Researcher: The target is a bacterial class B metallo-beta-lactamase, one of the zinc enzymes that break down beta-lactam antibiotics. The binder is a 92-residue helical minibinder. How does the starting design sit?
Target: MAMMSLAAAPADDPLLRPISPEYAQRWLAPETPVRVFGNTFSVGFGGLSVAVIRTDAGLILVDGGVPQGVPVVEANLRKLGFSIRDVKLILSTEPHWDHAAGIAALARDSGATVLASARASVVLKNGGHDPADPQAAVLEPFPAVTKVRAVRDGERIRLGNVTVTAVASPGHTSGSMSWQWQSCEGKACATVLFASSLNPAAADGWRFADHPERVAMFRGTFARFRKLPCDILLTPHPDQSGGDRKLAAVRAGARPNPFRDPASCKAYADRFEALLDKRLRDEAAR
Starting design, the first incumbent: EEDEEDEEEEEREKKQGEVLKLYLILKAAYWKIIRKYKDPEIIDELKKYMTKLNNELAKLFDPDISSEEFKEAYEKYKKRRPEFEKFLKKYE

Folding the sequences together gives this model.
Amino acid sequence: MAMMSLAAAPADDPLLRPISPEYAQRWLAPETPVRVFGNTFSVGFGGLSVAVIRTDAGLILVDGGVPQGVPVVEANLRKLGFSIRDVKLILSTEPHWDHAAGIAALARDSGATVLASARASVVLKNGGHDPADPQAAVLEPFPAVTKVRAVRDGERIRLGNVTVTAVASPGHTSGSMSWQWQSCEGKACATVLFASSLNPAAADGWRFADHPERVAMFRGTFARFRKLPCDILLTPHPDQSGGDRKLAAVRAGARPNPFRDPASCKAYADRFEALLDKRLRDEAAR
Amino acid sequence: EEDEEDEEEEEREKKQGEVLKLYLILKAAYWKIIRKYKDPEIIDELKKYMTKLNNELAKLFDPDISSEEFKEAYEKYKKRRPEFEKFLKKYE
């Protein structure tokens, strides 16, 4: 039995009702929140990223994890000296339950505006249902996000002294969005990308070969990521980019900062394009 | 020409909207059954049927699909949806 003294409280809150708690536990290893670089922090879990951008006008949160994880995310904010009430914007990478299902609760607790692509906003508002999603048959529904501001590719979103650029990155979902900003330590600045997932995942029986439009989305995103300014890469599951090891190293005081790697977005795109190519070959052999 | 393209686009969007509404009803029923049953073979069969439906739905929401391909996919969806509904009723 996971003896969370806190387990008793989430059961009464419909926005915190656990989704697939036995399965989700693989992602929810507790992690000490940590500064990644400059005004960028990690407040998520071993297997699910939630990022914070500190500004002089409040906080920006990127993704929201699962509903049962929300109390931990809010506690991690407090450990860094932040408050959920200071969160003004929540940026969503993809409308899948592992990254978006906590957003309704976080938005309620903060009053923050939720931002997503136009396509993702429809899915967030309807509780996670996208009939075109390659994983549609197996993805859990989640609490609807009632108010979502749709943003365009390339839109610049400003909160105080920070500007975040929306970078459309369709493939994993039609509406996947990546979020790019500058983070600085004194005069030493880095371009951070919190990227959407790039893995070609699908439910049994769904074939990428039957959906050339989806393959084209992926290929466009891979090509784009090879050219983006990207000194620091964060991914929705840290292990997709070696982020789990990098977070552990930052917590241990590693120097130079292990996240500073200008080749990381190209490597991310190269890795997942190879996986898409393998998936297409495997489908053709069946 | 331009007016005819606008009318076709509006009609497509209307059909897409109705398809999405019906999908949400189906998906709610689907998840009720998934959560009710413990038999992995029944659950696996339900997921395979839903995936077949999702394959056609993905085509209907492809922004680059031709009018001819859209009409074909829409007819397949109209045939397949009642078959899936009938299948779901077996497990209600």

Modeller: In the predicted complex, two binder helices lie on the target. From helix 1, Leu20, Tyr23 and Leu24 cover the target's Asn126, His129 and Pro131, while Trp31 rests on Val138 to Pro141 and Arg35 forms a salt bridge with the target's Glu140. From helix 2, Met50, Asn54, Leu57, Ala58 and Phe61 cover Pro131, Ala132, Ala136 and Ala137, and Thr51 and Asn55 reach Gly205 and Trp206. One weak spot is the binder's Asp62, just past helix 2, which sits near the target's Glu213, another negative charge.

Nothing here has been measured in a lab: the structures are computed, and each effect is called from how a structure prediction model scores the interface. A variant replaces the incumbent only if it is predicted to be better.

Researcher: Round one is R35K + A58M, at the salt bridge to Glu140 and the small residue against Ala132. Where does it land relative to the incumbent?

Modeller: Far below it, by prediction. Neither new side chain gets a reliable placement, so the contacts can't explain the drop. Methionine is much bulkier than alanine, so crowding at 58 is possible, but the two mutations aren't separated.

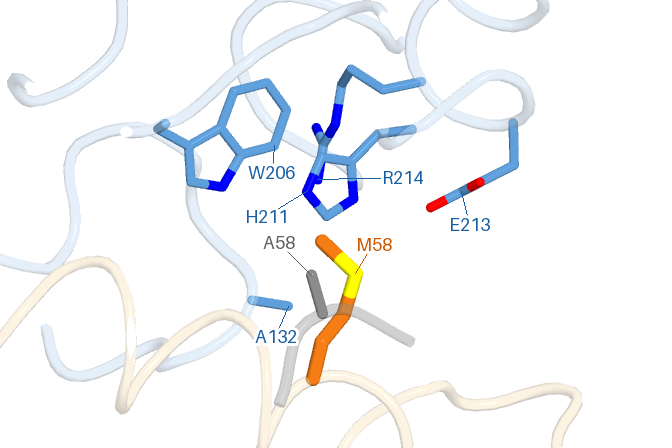
A58M, with the old side chain in gray, the new one in orange and target residues, including Ala132 and Trp206, in blue. These views use one predicted model apiece and draw its polar contacts as dashes; only those that persist from model to model count as bonds in the text.

Researcher: Next, R35K + M50I. Met50 is the helix 2 residue resting on Ala137. Does this variant bind more tightly than the incumbent?

Modeller: No, much less tightly, according to the model. Ile50 still covers Ala137, but Lys35 hardly reaches Glu140, and Asn54 lets go of Ala136. The lost salt bridge probably hurts, even though lysine keeps the positive charge.

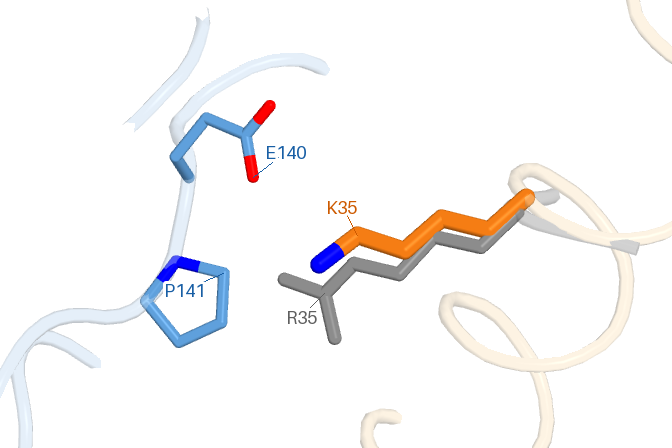
R35K beside the target's Glu140 and Pro141.

Researcher: Then L24Y + M50K, with Leu24 starting out against Asn126 and His129. Does predicted binding drop?

Modeller: Yes, and heavily. The model can't place either residue with confidence. Lysine brings a charge to a spot where methionine met Ala137, which may be part of the problem, but the larger Tyr24 could be too.

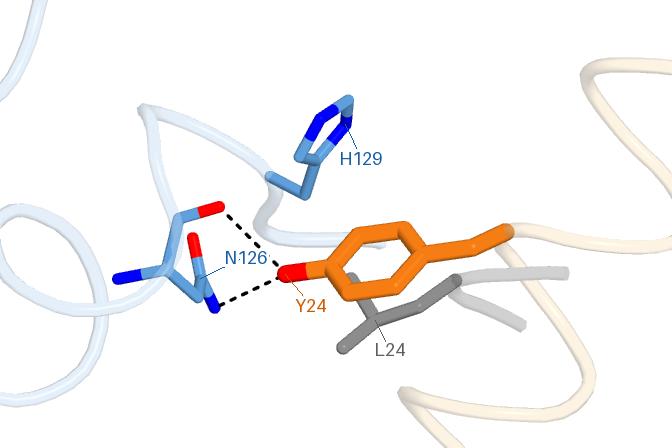
L24Y near the target's Asn126 and His129.

Researcher: What about L24F + F61A, the second trimming a ring that covers Pro131? Harmful or helpful?

Modeller: Harmful, apparently, with a large predicted loss. Both positions lose their dependable placement. Ala61 offers far less surface to Pro131 than phenylalanine did, a likely cost, though Phe24 changes at the same time.

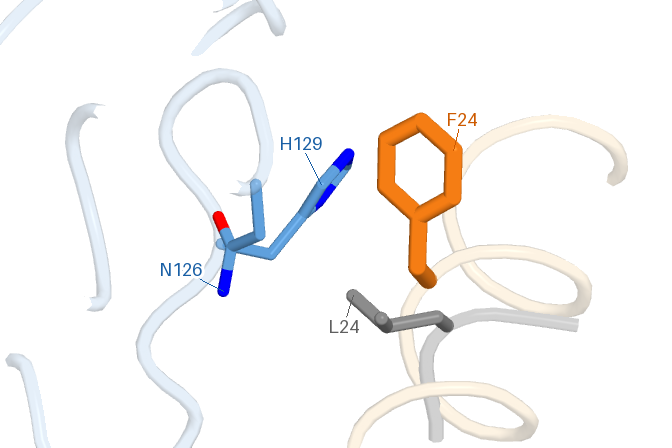
L24F near the target's Asn126 and His129.

Researcher: L20Q + L57Y alters two leucines that both touch Pro131, one from each helix. Where does it land?

Modeller: Well below the incumbent in the predictions. Neither replacement is placed with any certainty. Glutamine is polar where leucine met a proline, so a weaker nonpolar contact is a fair guess, without clearing Tyr57.

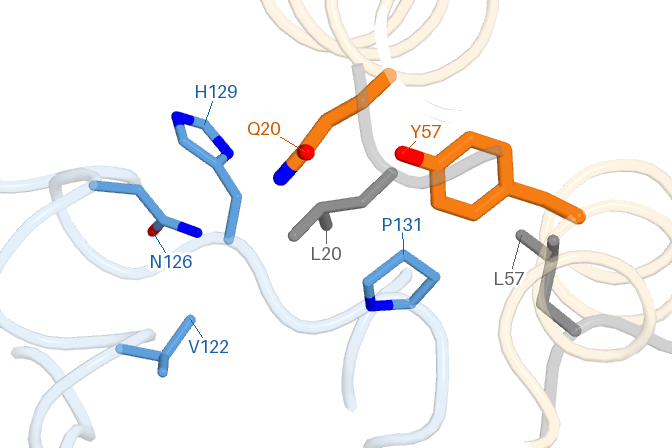
L20Q and L57Y around the target's Pro131, with Val122, Asn126 and His129.

Researcher: Y30A + W31K works on the far part of helix 1. Tyr30 covers Ala137 and hydrogen-bonds to its backbone, and Trp31 spans Val138 to Pro141. Is the variant tighter?

Modeller: No, it is predicted to be much weaker, and the model finds no trustworthy position for either residue. Swapping a broad aromatic side chain for a charged lysine plausibly costs nonpolar contact, but the pair can't be split.

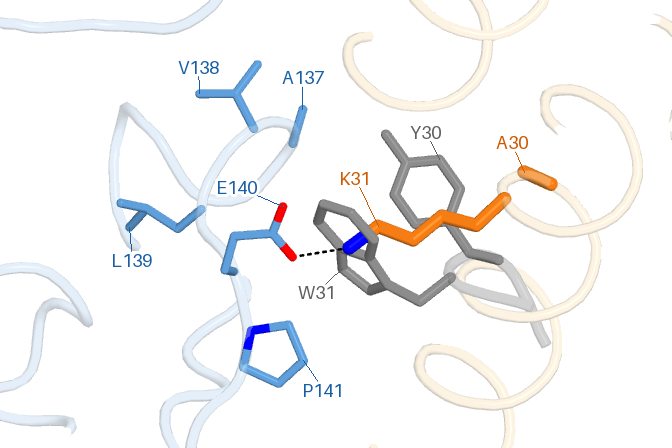
Y30A and W31K along the target's Ala137 to Pro141.

Researcher: T51I + N54I makes two polar helix 2 residues greasy. Thr51 touches Gly205 and Trp206; Asn54 touches Ala136 and hydrogen-bonds to the backbone of Pro131. Does binding drop?

Modeller: Yes, a plain predicted drop. Ile51 moves to Ala137 and Asp204, and Ile54 covers Ala136 and Ala137. Isoleucine's side chain can't hydrogen-bond, so the link to Pro131 is gone, a likely cost. Tyr30 also loses its contacts with Ala137, and Leu24 its contact with Asn126.

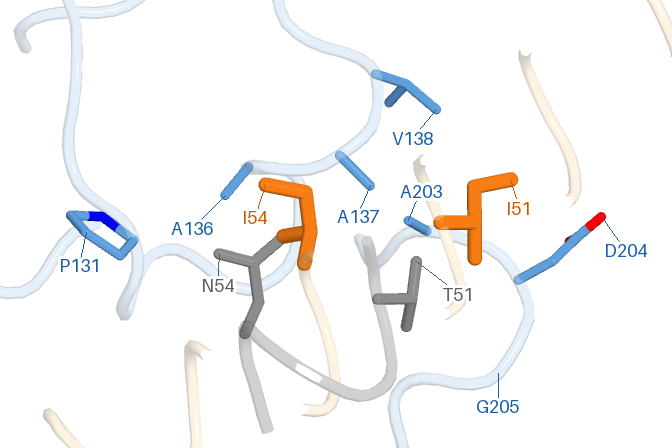
T51I and N54I near the target's Pro131, Ala136, Ala137 and Asp204.

Researcher: M50V + T51I keeps Asn54 and shortens Met50 instead. Harmful or helpful?

Modeller: Harmful, apparently, and by a large predicted margin. Val50 stays on Ala137, and Ile51 touches Ala137 and Gly205 but no longer Trp206. Asn54 swaps its hydrogen bond for simple contact with Pro131 and leaves Ala136, while Leu20 loses Pro131. The loss of these neighboring contacts may matter more than the new ones.

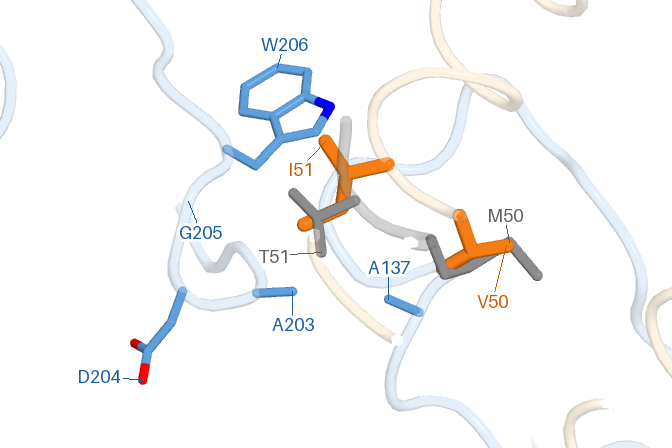
M50V and T51I near the target's Ala137, Asp204, Gly205 and Trp206.

Researcher: Y30K + W31K puts two lysines side by side on helix 1. Where does it land?

Modeller: Far below the incumbent, as modelled, with both lysines lacking a settled placement. Two charged chains replace two aromatic ones beside a largely nonpolar stretch of target, which probably suits it poorly.

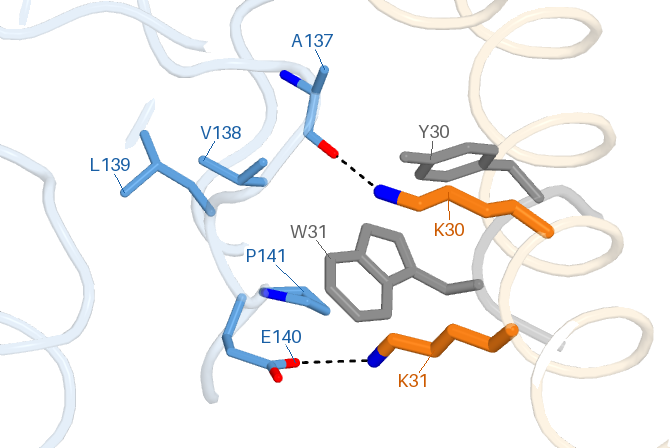
Y30K and W31K along the target's Ala137 to Pro141.

Researcher: Y23P + K59H next. Tyr23 sits mid-helix against Pro131, and Lys59 has no steady target contact in the incumbent. Tighter or not?

Modeller: Much less tight, the model suggests. Neither residue is placed reliably. Proline tends to break helices, so Y23P may disturb helix 1 itself, though K59H isn't tested apart from it.

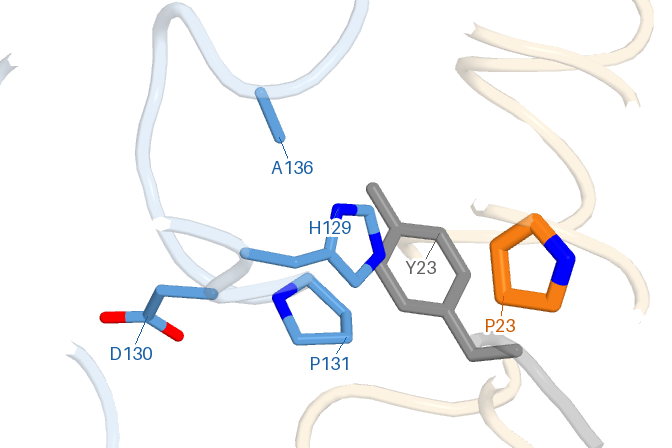
Y23P near the target's His129, Asp130, Pro131 and Ala136.

Researcher: L24I + W31F is gentler, with both residues staying nonpolar. Does binding drop?

Modeller: Yes, a plain predicted drop. Ile24 keeps His129 but loses Asn126; Phe31 keeps Leu139 to Pro141 but loses Val138. Lys27 gains a hydrogen bond to the backbone of Leu139, yet it no longer covers His129. The smaller ring at 31 probably covers less of the target.

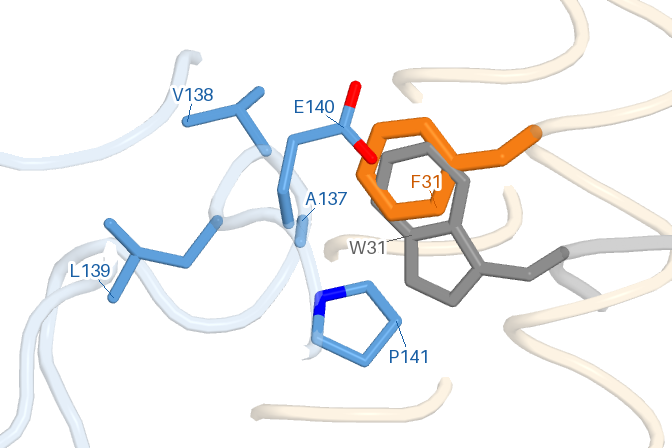
W31F along the target's Ala137 to Pro141.

Researcher: N55Q + L57Y touches Asn55, which hydrogen-bonds to His211, Trp206 and the backbone of Gly205. Harmful or helpful?

Modeller: Harmful, apparently, with a large predicted loss. Glutamine can still hydrogen-bond but is longer, so it may not fit the same network. No firm placement emerges for it or for Tyr57, and the blame stays shared.

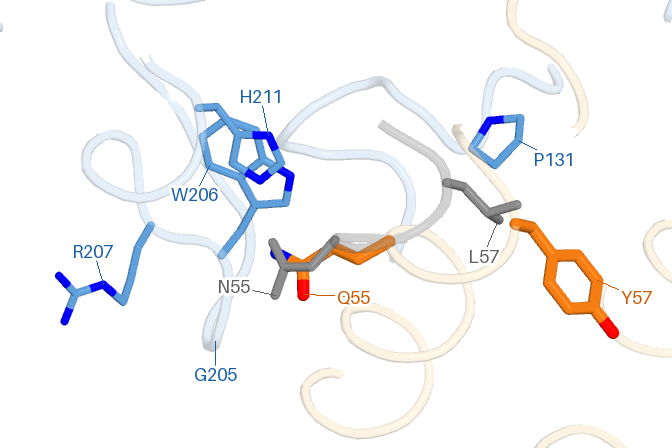
N55Q and L57Y near the target's Pro131, Gly205, Trp206 and His211.

Researcher: N54Y + A58I puts larger side chains at two helix 2 contact points. Where does it land?

Modeller: Far below the incumbent, by the model's estimate. With both residues poorly placed, no contacts account for it. Added bulk facing Pro131 and Ala132 is a reasonable suspect.

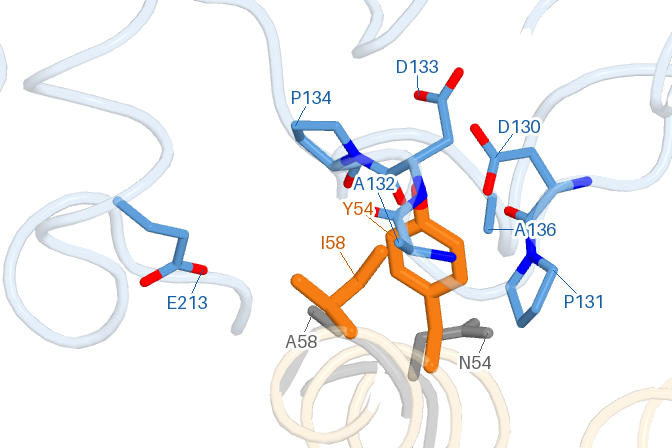
N54Y and A58I, laid onto the earlier design's pose, near the target's Pro131, Ala132 and Ala136.

Researcher: L57Y + A58I enlarges two neighbors on the same helix. Is it tighter than the incumbent?

Modeller: No, it is expected to be far weaker. Again neither side chain finds a dependable position. Crowding would fit, but that remains a guess.

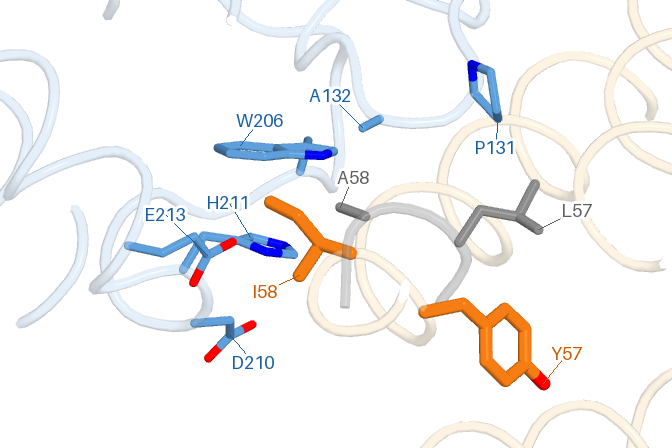
L57Y and A58I, laid onto the earlier design's pose, near the target's Pro131, Ala132 and His211.

Researcher: K48V + D62Y changes Lys48, which has no steady target contact, and Asp62, the negative charge near Glu213. Does binding drop?

Modeller: No, it climbs, so this predicted improvement becomes the incumbent. Tyr62 hydrogen-bonds to His211 and covers His211, Glu213, Arg214 and Met217. Lys59 now forms a salt bridge with Glu213, and Tyr23 reaches His129. Removing a like charge and adding an aromatic ring probably helps. Val48 still touches nothing steadily, so its share is unknown.

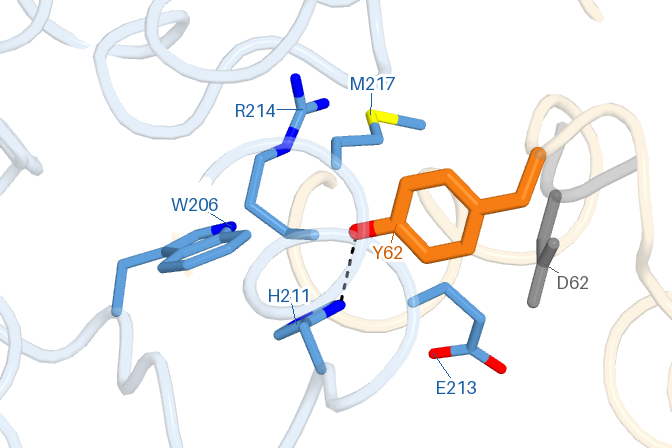
D62Y near the target's Trp206, His211, Glu213, Arg214 and Met217.

Researcher: From that incumbent, K59E + Y62R reverses the charge at 59 and replaces the new tyrosine. Harmful or helpful?

Modeller: Harmful, apparently, and the predicted loss is large. Glu59 loses the salt bridge with Glu213 and the hydrogen bond to Asp210's backbone. Arg62 touches only Glu213. A negative residue at 59 is likely a poor match for this acidic spot. Tyr30 also loses its contacts with Ala137.

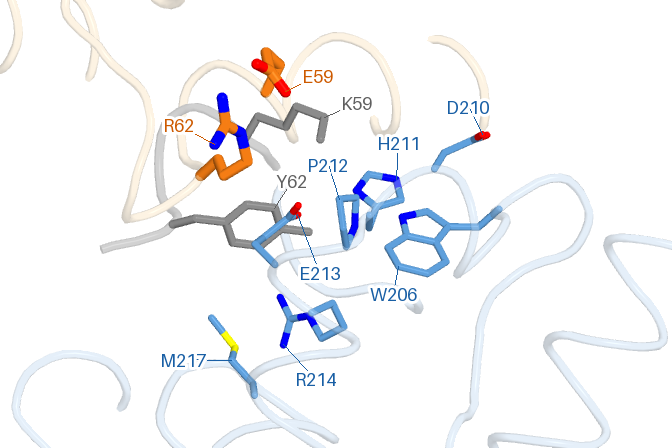
K59E and Y62R near the target's Asp210, His211, Glu213 and Met217.

Researcher: K27M + Y30V, still with Val48 and Tyr62 in place, gives up two hydrogen bonds, from Lys27 to Ala136's backbone and from Tyr30 to Ala137's. Where does it land?

Modeller: Above the incumbent, by prediction, and it takes over that role. Met27 keeps its contact with His129, while Val30 has no steady contact at all. The listed contacts mostly shrink, so they don't explain the gain. Nonpolar side chains may simply suit this stretch better.

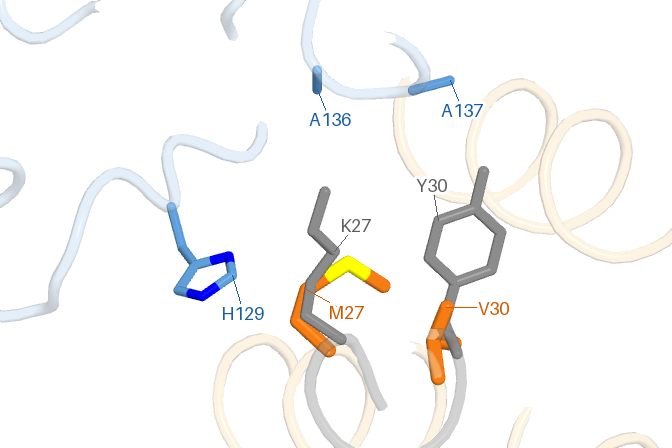
K27M and Y30V near the target's His129, Ala136 and Ala137.

Researcher: That was the last round. What is the final design?

Modeller: The overall best is the starting design plus K27M + Y30V + K48V + D62Y, predicted to be far better than the start.
Final design: EEDEEDEEEEEREKKQGEVLKLYLILMAAVWKIIRKYKDPEIIDELKVYMTKLNNELAKLFYPDISSEEFKEAYEKYKKRRPEFEKFLKKYE

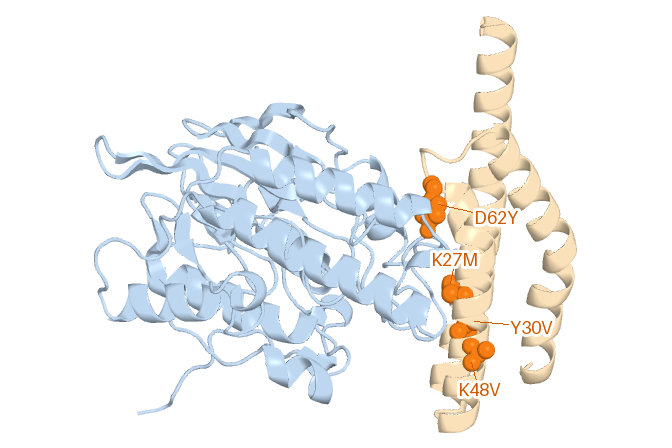
The whole final complex, target in pale blue and binder in pale orange, with the changed side chains as orange spheres.

Researcher: So what does this target want from a binder?

Modeller: The predictions favor a nonpolar core around the target's Pro131, His129 and Ala137, supplied by Leu20, Tyr23, Leu24, Met50, Leu57 and Phe61. Every replacement tried at these positions fares worse, though always alongside another mutation. Trp31 should stay a large aromatic: lysine goes with large losses, phenylalanine with a smaller one.

Ala58 seems best kept small, since methionine and isoleucine both accompany large drops. Asn54 and Asn55 are worth keeping for their hydrogen bonds, and Thr51 for its contact with Gly205 and Trp206. Near Glu213, the favored pattern is a positive Lys59 beside an aromatic Tyr62, with negative charge avoided.

Position 30 is a caution. Alanine and lysine there fail alongside W31K, yet valine succeeds alongside K27M, so the tyrosine's hydrogen bond isn't essential in the model. Whether any of these designs really binds remains unknown.